# Sequence changes in a minibinder directed at an Anaerolineae phosphoesterase

The target is a phosphoesterase from an Anaerolineae bacterium, possibly a single domain of the protein.

Target sequence: MAEEVAMLFGVVSDTHGYFQPGLRKLFKGVDHILHAGDIDSQSVMAALEEIAPVTAVHGNVDRGLLAARYPAWLDMEVEGHRLLLVHRGGRVLQAEPTLAAILRRICPDIVVYGHTHRAQAGWEGSIYSFNPGLGGRPRLGIRPSAGLLVVEPGRVEGTIHML

Starting minibinder: RRLRLRVFRIRIPNVPPPDGDDDDGKRYNADIIAIFIKDDDGDYIYIFIYIYKSLDDDDDDIIIIISLFIKAGGKIRKYPIAIITL

Computed backbone of the complex, before any changes:
Amino acid sequence: MAEEVAMLFGVVSDTHGYFQPGLRKLFKGVDHILHAGDIDSQSVMAALEEIAPVTAVHGNVDRGLLAARYPAWLDMEVEGHRLLLVHRGGRVLQAEPTLAAILRRICPDIVVYGHTHRAQAGWEGSIYSFNPGLGGRPRLGIRPSAGLLVVEPGRVEGTIHML
Amino acid sequence: RRLRLRVFRIRIPNVPPPDGDDDDGKRYNADIIAIFIKDDDGDYIYIFIYIYKSLDDDDDDIIIIISLFIKAGGKIRKYPIAIITL
Repeated sequence: MAEEVAMLFGVVSDTHGYFQPGLRKLFKGVDHILHAGDIDSQSVMAALEEIAPVTAVHGNVDRGLLAARYPAWLDMEVEGHRLLLVHRGGRVLQAEPTLAAILRRICPDIVVYGHTHRAQAGWEGSIYSFNPGLGGRPRLGIRPSAGLLVVEPGRVEGTIHML
Repeated sequence: RRLRLRVFRIRIPNVPPPDGDDDDGKRYNADIIAIFIKDDDGDYIYIFIYIYKSLDDDDDDIIIIISLFIKAGGKIRKYPIAIITL
């Protein structure tokens, strides 16, 4: 009997036009990549697609063609979970009205987001909240990071990795 | 040699037409079914079935796009295979 294998996601956000070269090593062997917005350059997407297929949303700095090509949010059904991908996710208990409406409509058990540049992984009530942090160039006081997210029936686990 | 199959689904509300050429502001809901087949050597086939349904009540058209990502011999290749309008 073949045992079911978990989905392994590479998760990156807020690249701001810069592809961190450490992503090739970190994302080696992932099944799929999620980009939670603030892409700023299609070259980032092209580099990520050399590693694995990518699903992305746009963020606040994504304008013109990037905002037209990538949605503001999307949801996925994966291994019995409902995952919301959105740039301005924040903490679930502090959701702005727009996010709160999406949360009520989708009822996700996983929220992957960006925007804050602050890595976060953990449960907020019944929702696993995951922000891979700043995926682009270092900023004062902020080390770049990305994440790995394991999704299998009845289990979700994320890890944050400094770049 | 073992083959591992995964199916997952991506839903994107209110997107522009897939060809990007609609000046009339037509919008669609996109439902994407991803079929992922991987062997023990790490070679894979991803099949993406994009189903676009018009949000215009007067337009019952459904656009189906099928594309493939294939990793074999260390190379990833992308193939647009079909566009079907119903």

All structures and binding outcomes described here are computational predictions, and none comes from an experiment.

## F36V, L55N, G73N and I76T

Each candidate is built from and compared with the best design so far, called the reference, which is initially the starting minibinder. Binder Phe36, on strand 2, rests against target Asp31, and binder Ile76, on strand 5, against target Glu50. The binder's loop residues Leu55 and Gly73 make no lasting contact.

Together, the four changes are predicted to keep affinity near baseline. Val36 no longer reaches the target, Thr76 only grazes its helix, and neither asparagine finds a partner. Binder Tyr46 also loses its hydrogen bond to target His32. These interactions appear dispensable, and the reference stays.

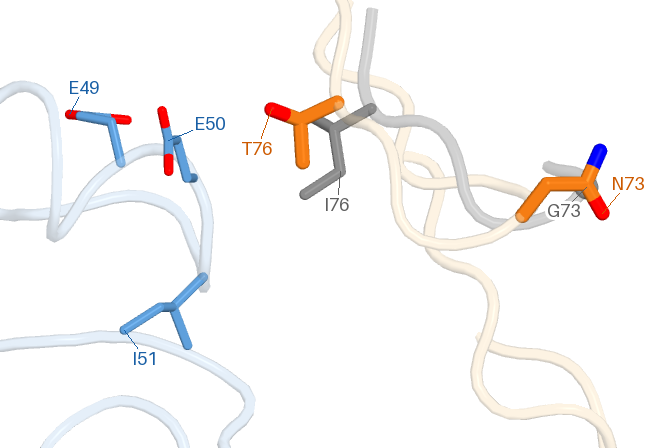
I76T and G73N near target Glu49, Glu50 and Ile51, with old side chains in gray, new ones in orange and target residues in blue. These views use one predicted model apiece and draw its polar contacts as dashes; some don't hold up in repeat predictions, and the text doesn't count them.

## Y46F and F48M

Both positions lie on binder strand 3. Tyr46 hydrogen-bonds to target His32 and the Asp31 backbone and lies against Asp31 and Pro53, while Phe48 covers target His32 and Pro53.

This candidate is probably a weaker binder, by prediction, and is dropped. Phe46 touches His32 and Pro53 but has no hydroxyl for hydrogen bonding, and Met48 makes no persistent contact. Losing either the hydroxyl or the neighboring flat ring could be responsible.

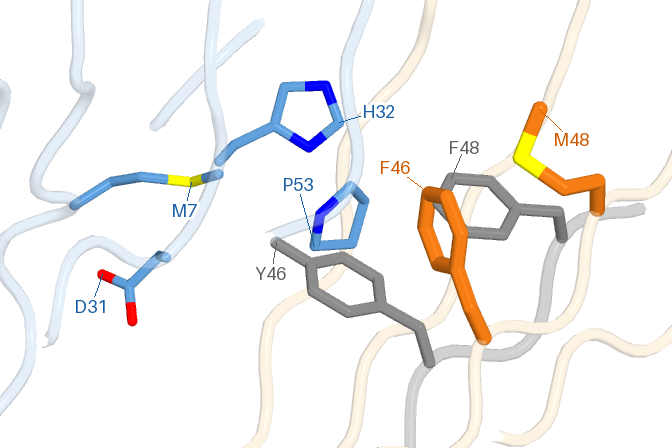
Y46F and F48M beside target Asp31, His32 and Pro53.

## R6Y and F36W

Arg6, on binder strand 1, touches target Glu4 and Val5, hydrogen-bonds to the Val5 backbone and forms a salt bridge with Glu79. Binder Phe36 meets target Asp31.

Where both changes are made, predicted affinity slips, so neither is kept. Tyr6 and Trp36 each settle against target Met7 and Asp31, and the polar bonds of position 6 disappear. Two large rings may be a poor trade for a flexible hydrogen-bond donor beside acidic residues.

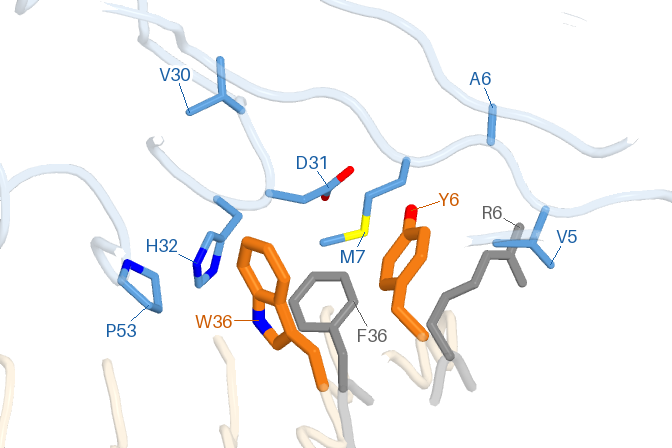
R6Y and F36W near target Val5, Met7 and Asp31.

## F36V, I76T, A82L and I84L

The changes to binder Phe36 and Ile76, which touch target Asp31 and Glu50 respectively, recur with two changes at noncontacting positions on strand 5.

Relative to the reference, predicted affinity stays at baseline, and the candidate is set aside. Val36 and both leucines have no stable contact, while Thr76 brushes target Glu50 and Ile51. Smaller side chains again seem tolerable at binder positions 36 and 76.

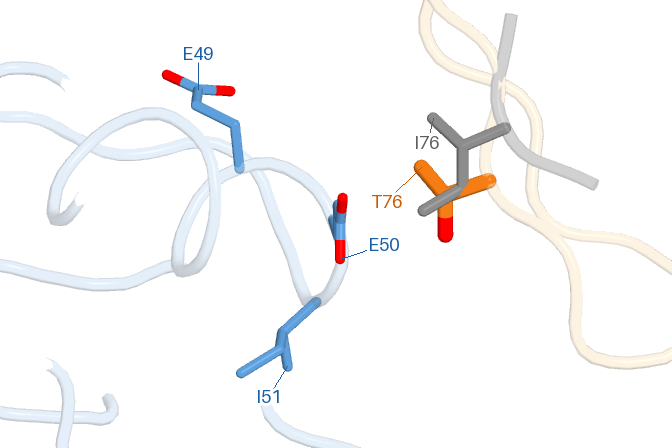
I76T beside target Glu49, Glu50 and Ile51.

## R4T, R11E, P13E and Y44Q

On binder strand 1, Arg4 touches target Val5, and Pro13 rests on target Trp73. Binder Arg11 pairs its backbone with target Asp75 and forms salt bridges with Asp75 and Glu77, despite the like charge of target Arg82 nearby. Binder Tyr44 skims target residues 51 to 53.

The prediction is a much weaker binder, which is discarded. No reliable bound arrangement emerges, so new contacts cannot be assigned. Repulsion between the added glutamates and the acidic target strand is plausible, although no change is tested alone.

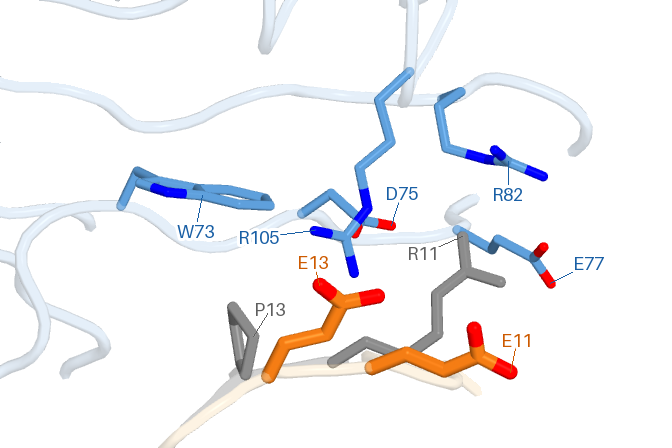
R11E and P13E, superimposed on the reference pose, near target Trp73, Asp75 and Glu77.

## R11W and I12V

Binder Arg11 bridges to target Asp75 and Glu77, and its neighbor Ile12 lies against target Pro71 and Leu74.

With this pair in place, modelled affinity is preserved, and the reference stands. Trp11 gives up the salt bridges but keeps the backbone bond to Asp75 and leans on target Trp73. Val12 retains both partners, and binder Pro16 reaches target Ala68. A positive charge at position 11 thus appears optional, perhaps because the new packing compensates.

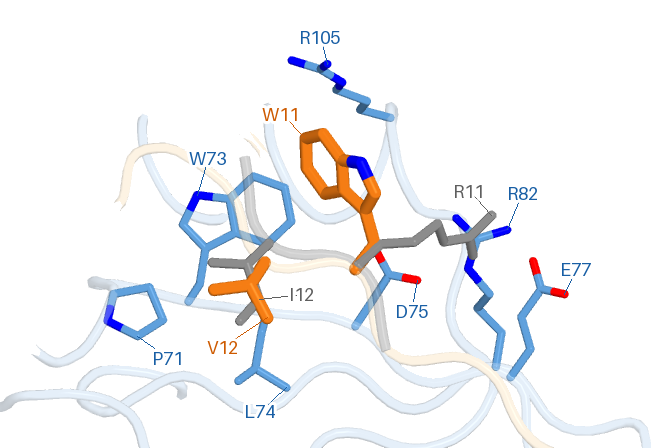
R11W and I12V among target Pro71, Trp73, Leu74, Asp75 and Glu77.

## R6P

This change removes only binder Arg6, which contacts target Glu4, the Val5 backbone and Glu79.

Against the reference, R6P lowers predicted affinity and is not retained. Pro6 makes just a glancing contact with Glu79. Proline cannot donate a hydrogen bond and fits poorly in a strand, so both lost bonding and backbone strain may contribute.

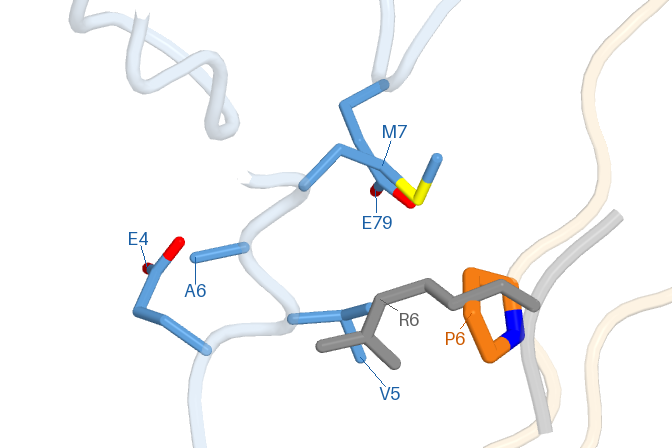
R6P near target Glu4, Val5 and Glu79.

## F36L

Binder Phe36, whose ring lies against target Asp31, is now changed alone.

The computed result is a probably stronger binder, and it becomes the reference. Leu36 still touches Asp31, while binder Arg6 loses its contact with target Glu4. The contacts do not explain the gain, though leucine may fit more easily than a ring while keeping the reach that valine lacks.

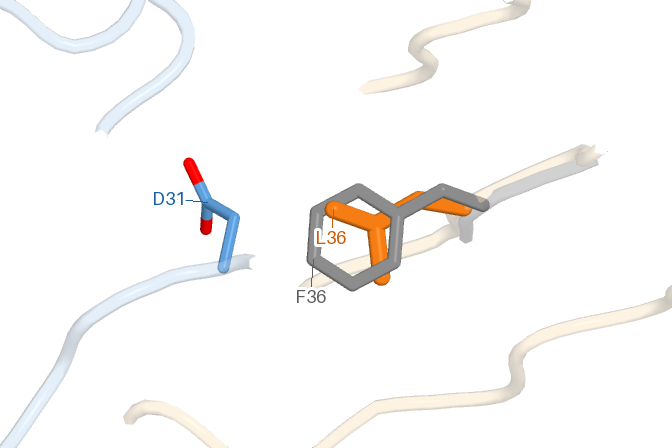
F36L beside target Asp31.

## R4K, R11L, P13L and I76L

In the new reference, binder Arg4 has no lasting contact and Ile76 only skims target residues 49 to 52. Binder Arg11 still bridges to target Asp75 and Glu77, and Pro13 meets target Trp73.

Where these changes are combined, predicted affinity falls steeply, and all are dropped. Leu11 keeps only the backbone bond, Leu13 touches Trp73, Leu76 touches target Glu50, and Lys4 stays free. Lost salt bridges are an incomplete explanation, since the earlier Trp11 candidate tolerates their absence. Replacing the rigid Pro13 may also matter.

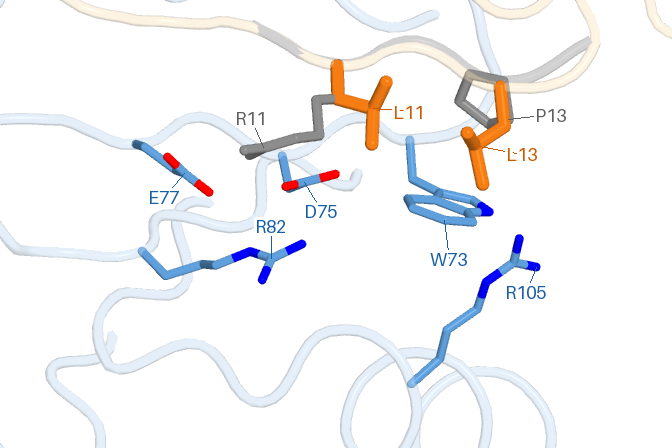
R11L and P13L near target Trp73, Asp75 and Glu77.

## L68F

Binder Leu68 sits on strand 4 and has no persistent contact with the target.

L68F is predicted to leave affinity at baseline and is not adopted. Phe68 likewise finds no partner, although binder Arg6 now touches target Asp31. Extra bulk away from the interface seems to offer little.

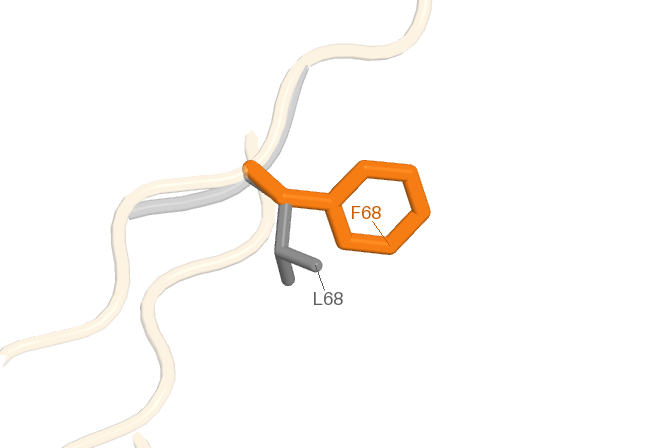
L68F, with no target residue close enough to be drawn.

## I12A

Binder Ile12 covers the nonpolar target residues Pro71 and Leu74.

By prediction, shortening it is probably neutral, and the reference is unchanged. Ala12 keeps Pro71 but loses Leu74, while binder Val15 and Pro16 gain contacts with target Pro71 and Arg69, respectively. These neighbors may make up for the smaller side chain.

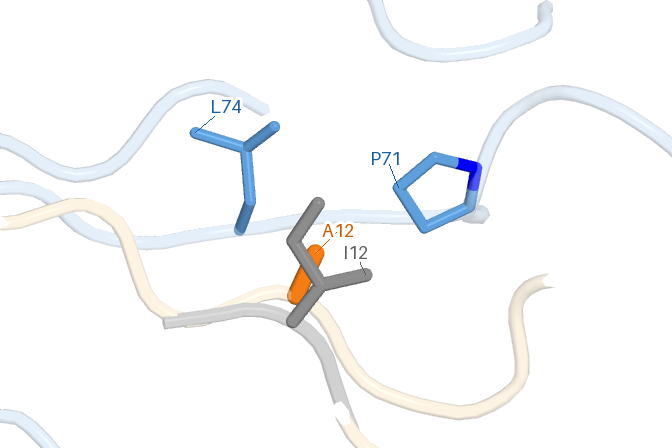
I12A beside target Pro71 and Leu74.

## Y44A and F69Y

Binder Tyr44, on strand 3, grazes target Ile51, Ala52 and Pro53. Binder Phe69, on strand 4, lightly touches target Glu49 and Pro53.

With both changes, predicted affinity climbs, and this candidate becomes the reference. Tyr69 hydrogen-bonds to Glu49 and packs against Pro53, whereas Ala44 is out of contact. Binder Lys71 gains a bond to the target Ile51 backbone and binder Ile76 reaches Ala52, although binder Tyr46 loses its bond to target His32. The new hydroxyl suits a carboxylate, and removing the ring at 44 may allow a closer approach, but the two effects cannot be separated.

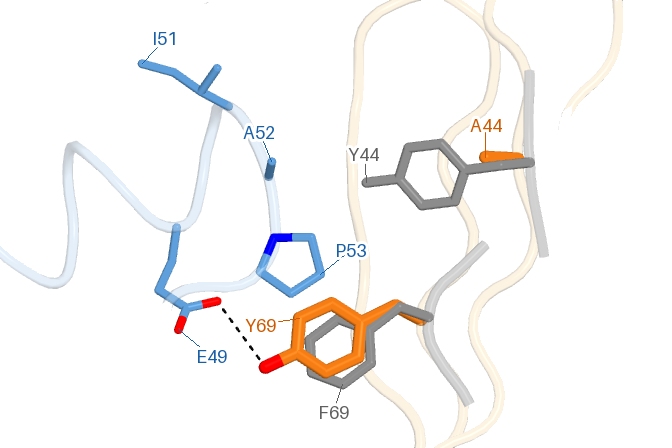
F69Y and Y44A near target Glu49, Ile51, Ala52 and Pro53.

## F8R and I76K

Phe8, on binder strand 1, occupies a largely hydrophobic patch formed by target Met7, His32, Met76 and Val78. Binder Ile76 now rests on target Glu50, Ala52 and Pro53.

Compared with the reference, the pair sharply lowers predicted affinity and is rejected. The complex cannot be modelled with confidence. Burying an arginine in the Phe8 patch would probably be costly, though Lys76 may share the blame.

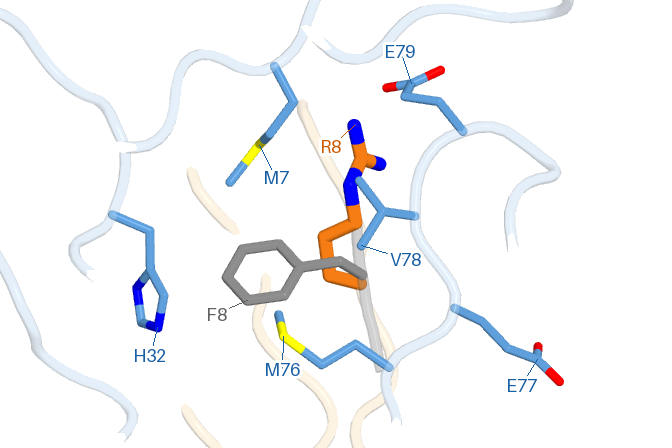
F8R, superimposed on the reference pose, among target Met7, His32, Met76 and Val78.

## L3Y, R11W, K38V and I76K

Binder Lys38, on strand 2, forms a salt bridge with target Asp31 and bonds to the Gly29 backbone. Binder Leu3 brushes target Glu3, while binder Arg11 and Ile76 hold their contacts with the acidic strand and the helix.

This candidate is expected to bind far more weakly and is not carried forward. Tyr3 and Val38 have no stable contacts. Trp11 keeps its backbone bond and touches target Asp75, but forms no salt bridges. Lys76 trades packing for a salt bridge and hydrogen bond with target Glu49. Since R11W is tolerated earlier, suspicion falls on K38V and I76K, or on the combined loss of interactions.

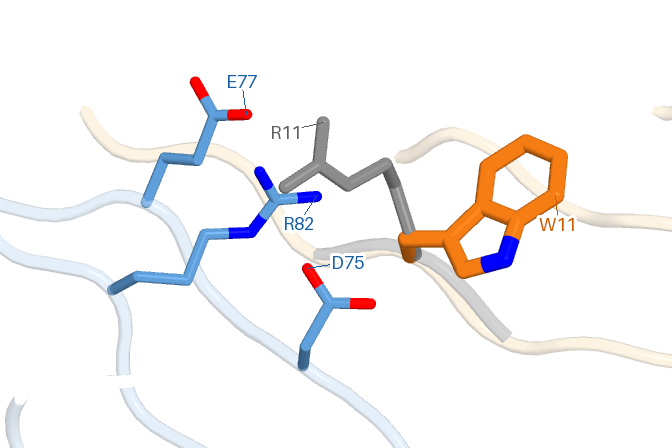
R11W near target Asp75, Glu77 and Arg82.

## I12M, I65T, S67T and I81L

Of these binder residues, only Ile12 contacts the target, at Pro71 and Leu74. Ile65 and Ser67 lie on strand 4, and Ile81 on strand 5.

Where all four are changed, modelled affinity rises, giving a new reference. Met12 keeps the same partners, and the other three remain out of contact. Binder Val15 gains target Pro71 and binder Pro16 gains target Ala68 and Arg69, while binder Ile10 loses Leu74. Better seating of this end of strand 1 is possible, but similar contacts accompany I12A without a gain, so the cause remains uncertain.

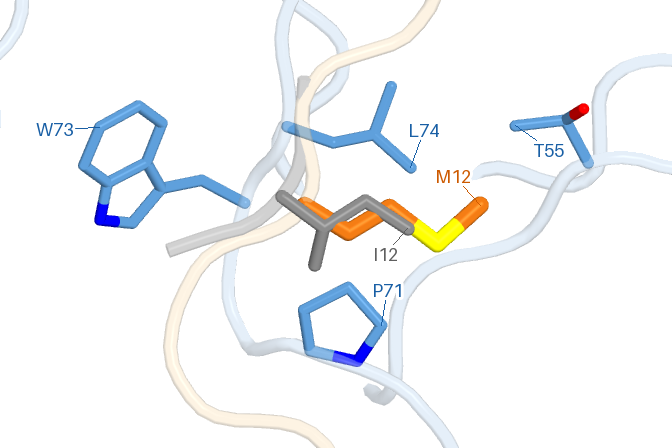
I12M near target Pro71, Trp73 and Leu74.

## R6Q and I76V

Binder Arg6 now lies against target Val5 and Met7, bonds to the Ala6 backbone and bridges to Asp31. Binder Ile76 covers target Glu50, Ala52 and Pro53.

These changes hold predicted affinity at the level of the reference, which is retained. Gln6 keeps the packing and hydrogen-bonds to target Glu79 and the Val5 and Ala6 backbones. Val76 touches target Glu50 and Ile51, while binder Lys38 and Tyr69 lose their bonds to target Gly29 and Glu49. Hydrogen bonding at position 6 seems to matter more than charge.

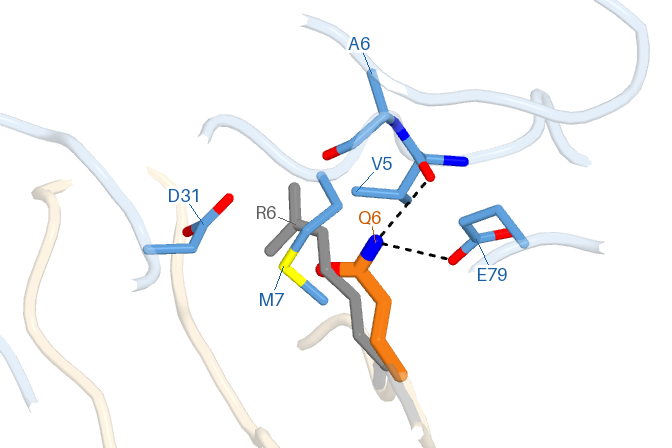
R6Q near target Val5, Ala6, Met7, Asp31 and Glu79.

## R6K and R11K

Both binder arginines form salt bridges, Arg6 with target Asp31 and Arg11 with target Asp75 and Glu77.

The double change is probably neutral for predicted binding and is not kept. Lys6 preserves the Asp31 bridge, the bond to target Ala6 and contact with target Met7. Lys11 retains only its backbone bond, and binder Ile10 regains target Leu74. The salt bridges at position 11 again appear dispensable.

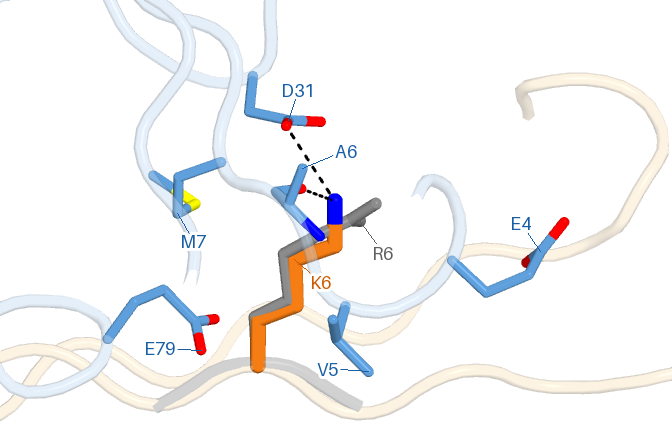
R6K beside target Ala6, Met7 and Asp31.

## M12K and P16I

Binder Met12 touches target Pro71 and Leu74, and Pro16, in the following loop, meets target Ala68 and Arg69.

With these changes, computed affinity is about the same, and the reference stays. Lys12 keeps both partners, presumably through its aliphatic stem. Ile16 keeps its packing and adds a backbone bond to Ala68, which proline cannot donate. Binder Pro18 bonds to Arg69 and binder Arg6 gains polar contacts, but binder Arg27 loses its bond to Ala68, so gains and losses may cancel.

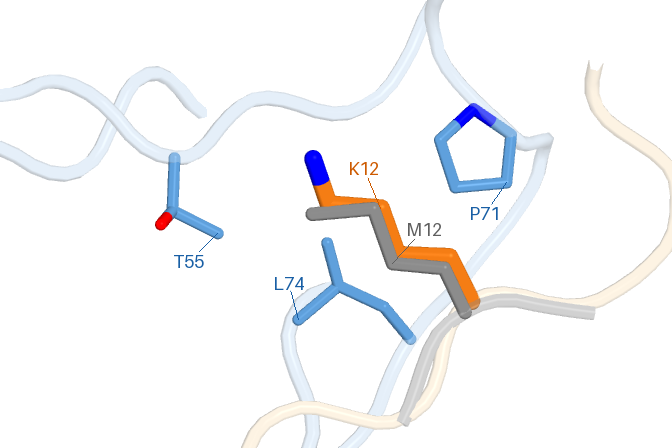
M12K near target Thr55, Pro71 and Leu74.

## The final design and what the target favors

The best design carries I12M, F36L, Y44A, I65T, S67T, F69Y and I81L. It is predicted to bind far better than the starting minibinder, through a confidently modelled interface.

Final sequence: RRLRLRVFRIRMPNVPPPDGDDDDGKRYNADIIAILIKDDDGDAIYIFIYIYKSLDDDDDDIIITITLYIKAGGKIRKYPLAIITL

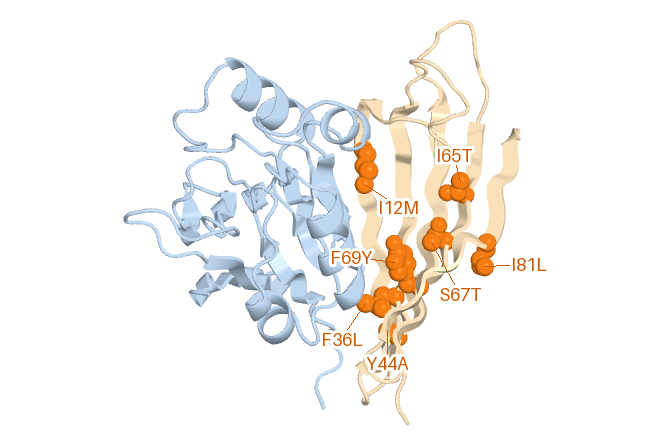
The final complex, with the target in pale blue, the binder in pale orange and side chains that differ from the start as orange spheres.

The predictions favor a binder strand that pairs with the target's own, through backbone bonds from binder positions 9 and 11 to target Glu77 and Asp75. Along it, Phe8 fills the patch around target Met7 and Val78, Ile10 meets target Met76, and Pro13 meets target Trp73. Position 6 suits a flexible hydrogen-bond donor such as arginine, lysine or glutamine. Position 11 accepts arginine, lysine or, in one setting, tryptophan, and position 12 tolerates varied side chains with some aliphatic surface.

Around target Asp31, His32 and Pro53, the favored binder residues are a medium-sized leucine at 36, lysine at 38, tyrosine at 46 and phenylalanine at 48. Toward the target helix, they are tyrosine at 69 together with alanine at 44, and an uncharged, branched residue at 76.

Proline at binder position 6 is the clearest thing to avoid. On the less direct evidence of combined changes, the predictions also disfavor large rings at both 6 and 36, positive charge at 8 or 76, glutamates facing the acidic strand, and the loss of Pro13, Lys38 or the Tyr46 and Phe48 pair.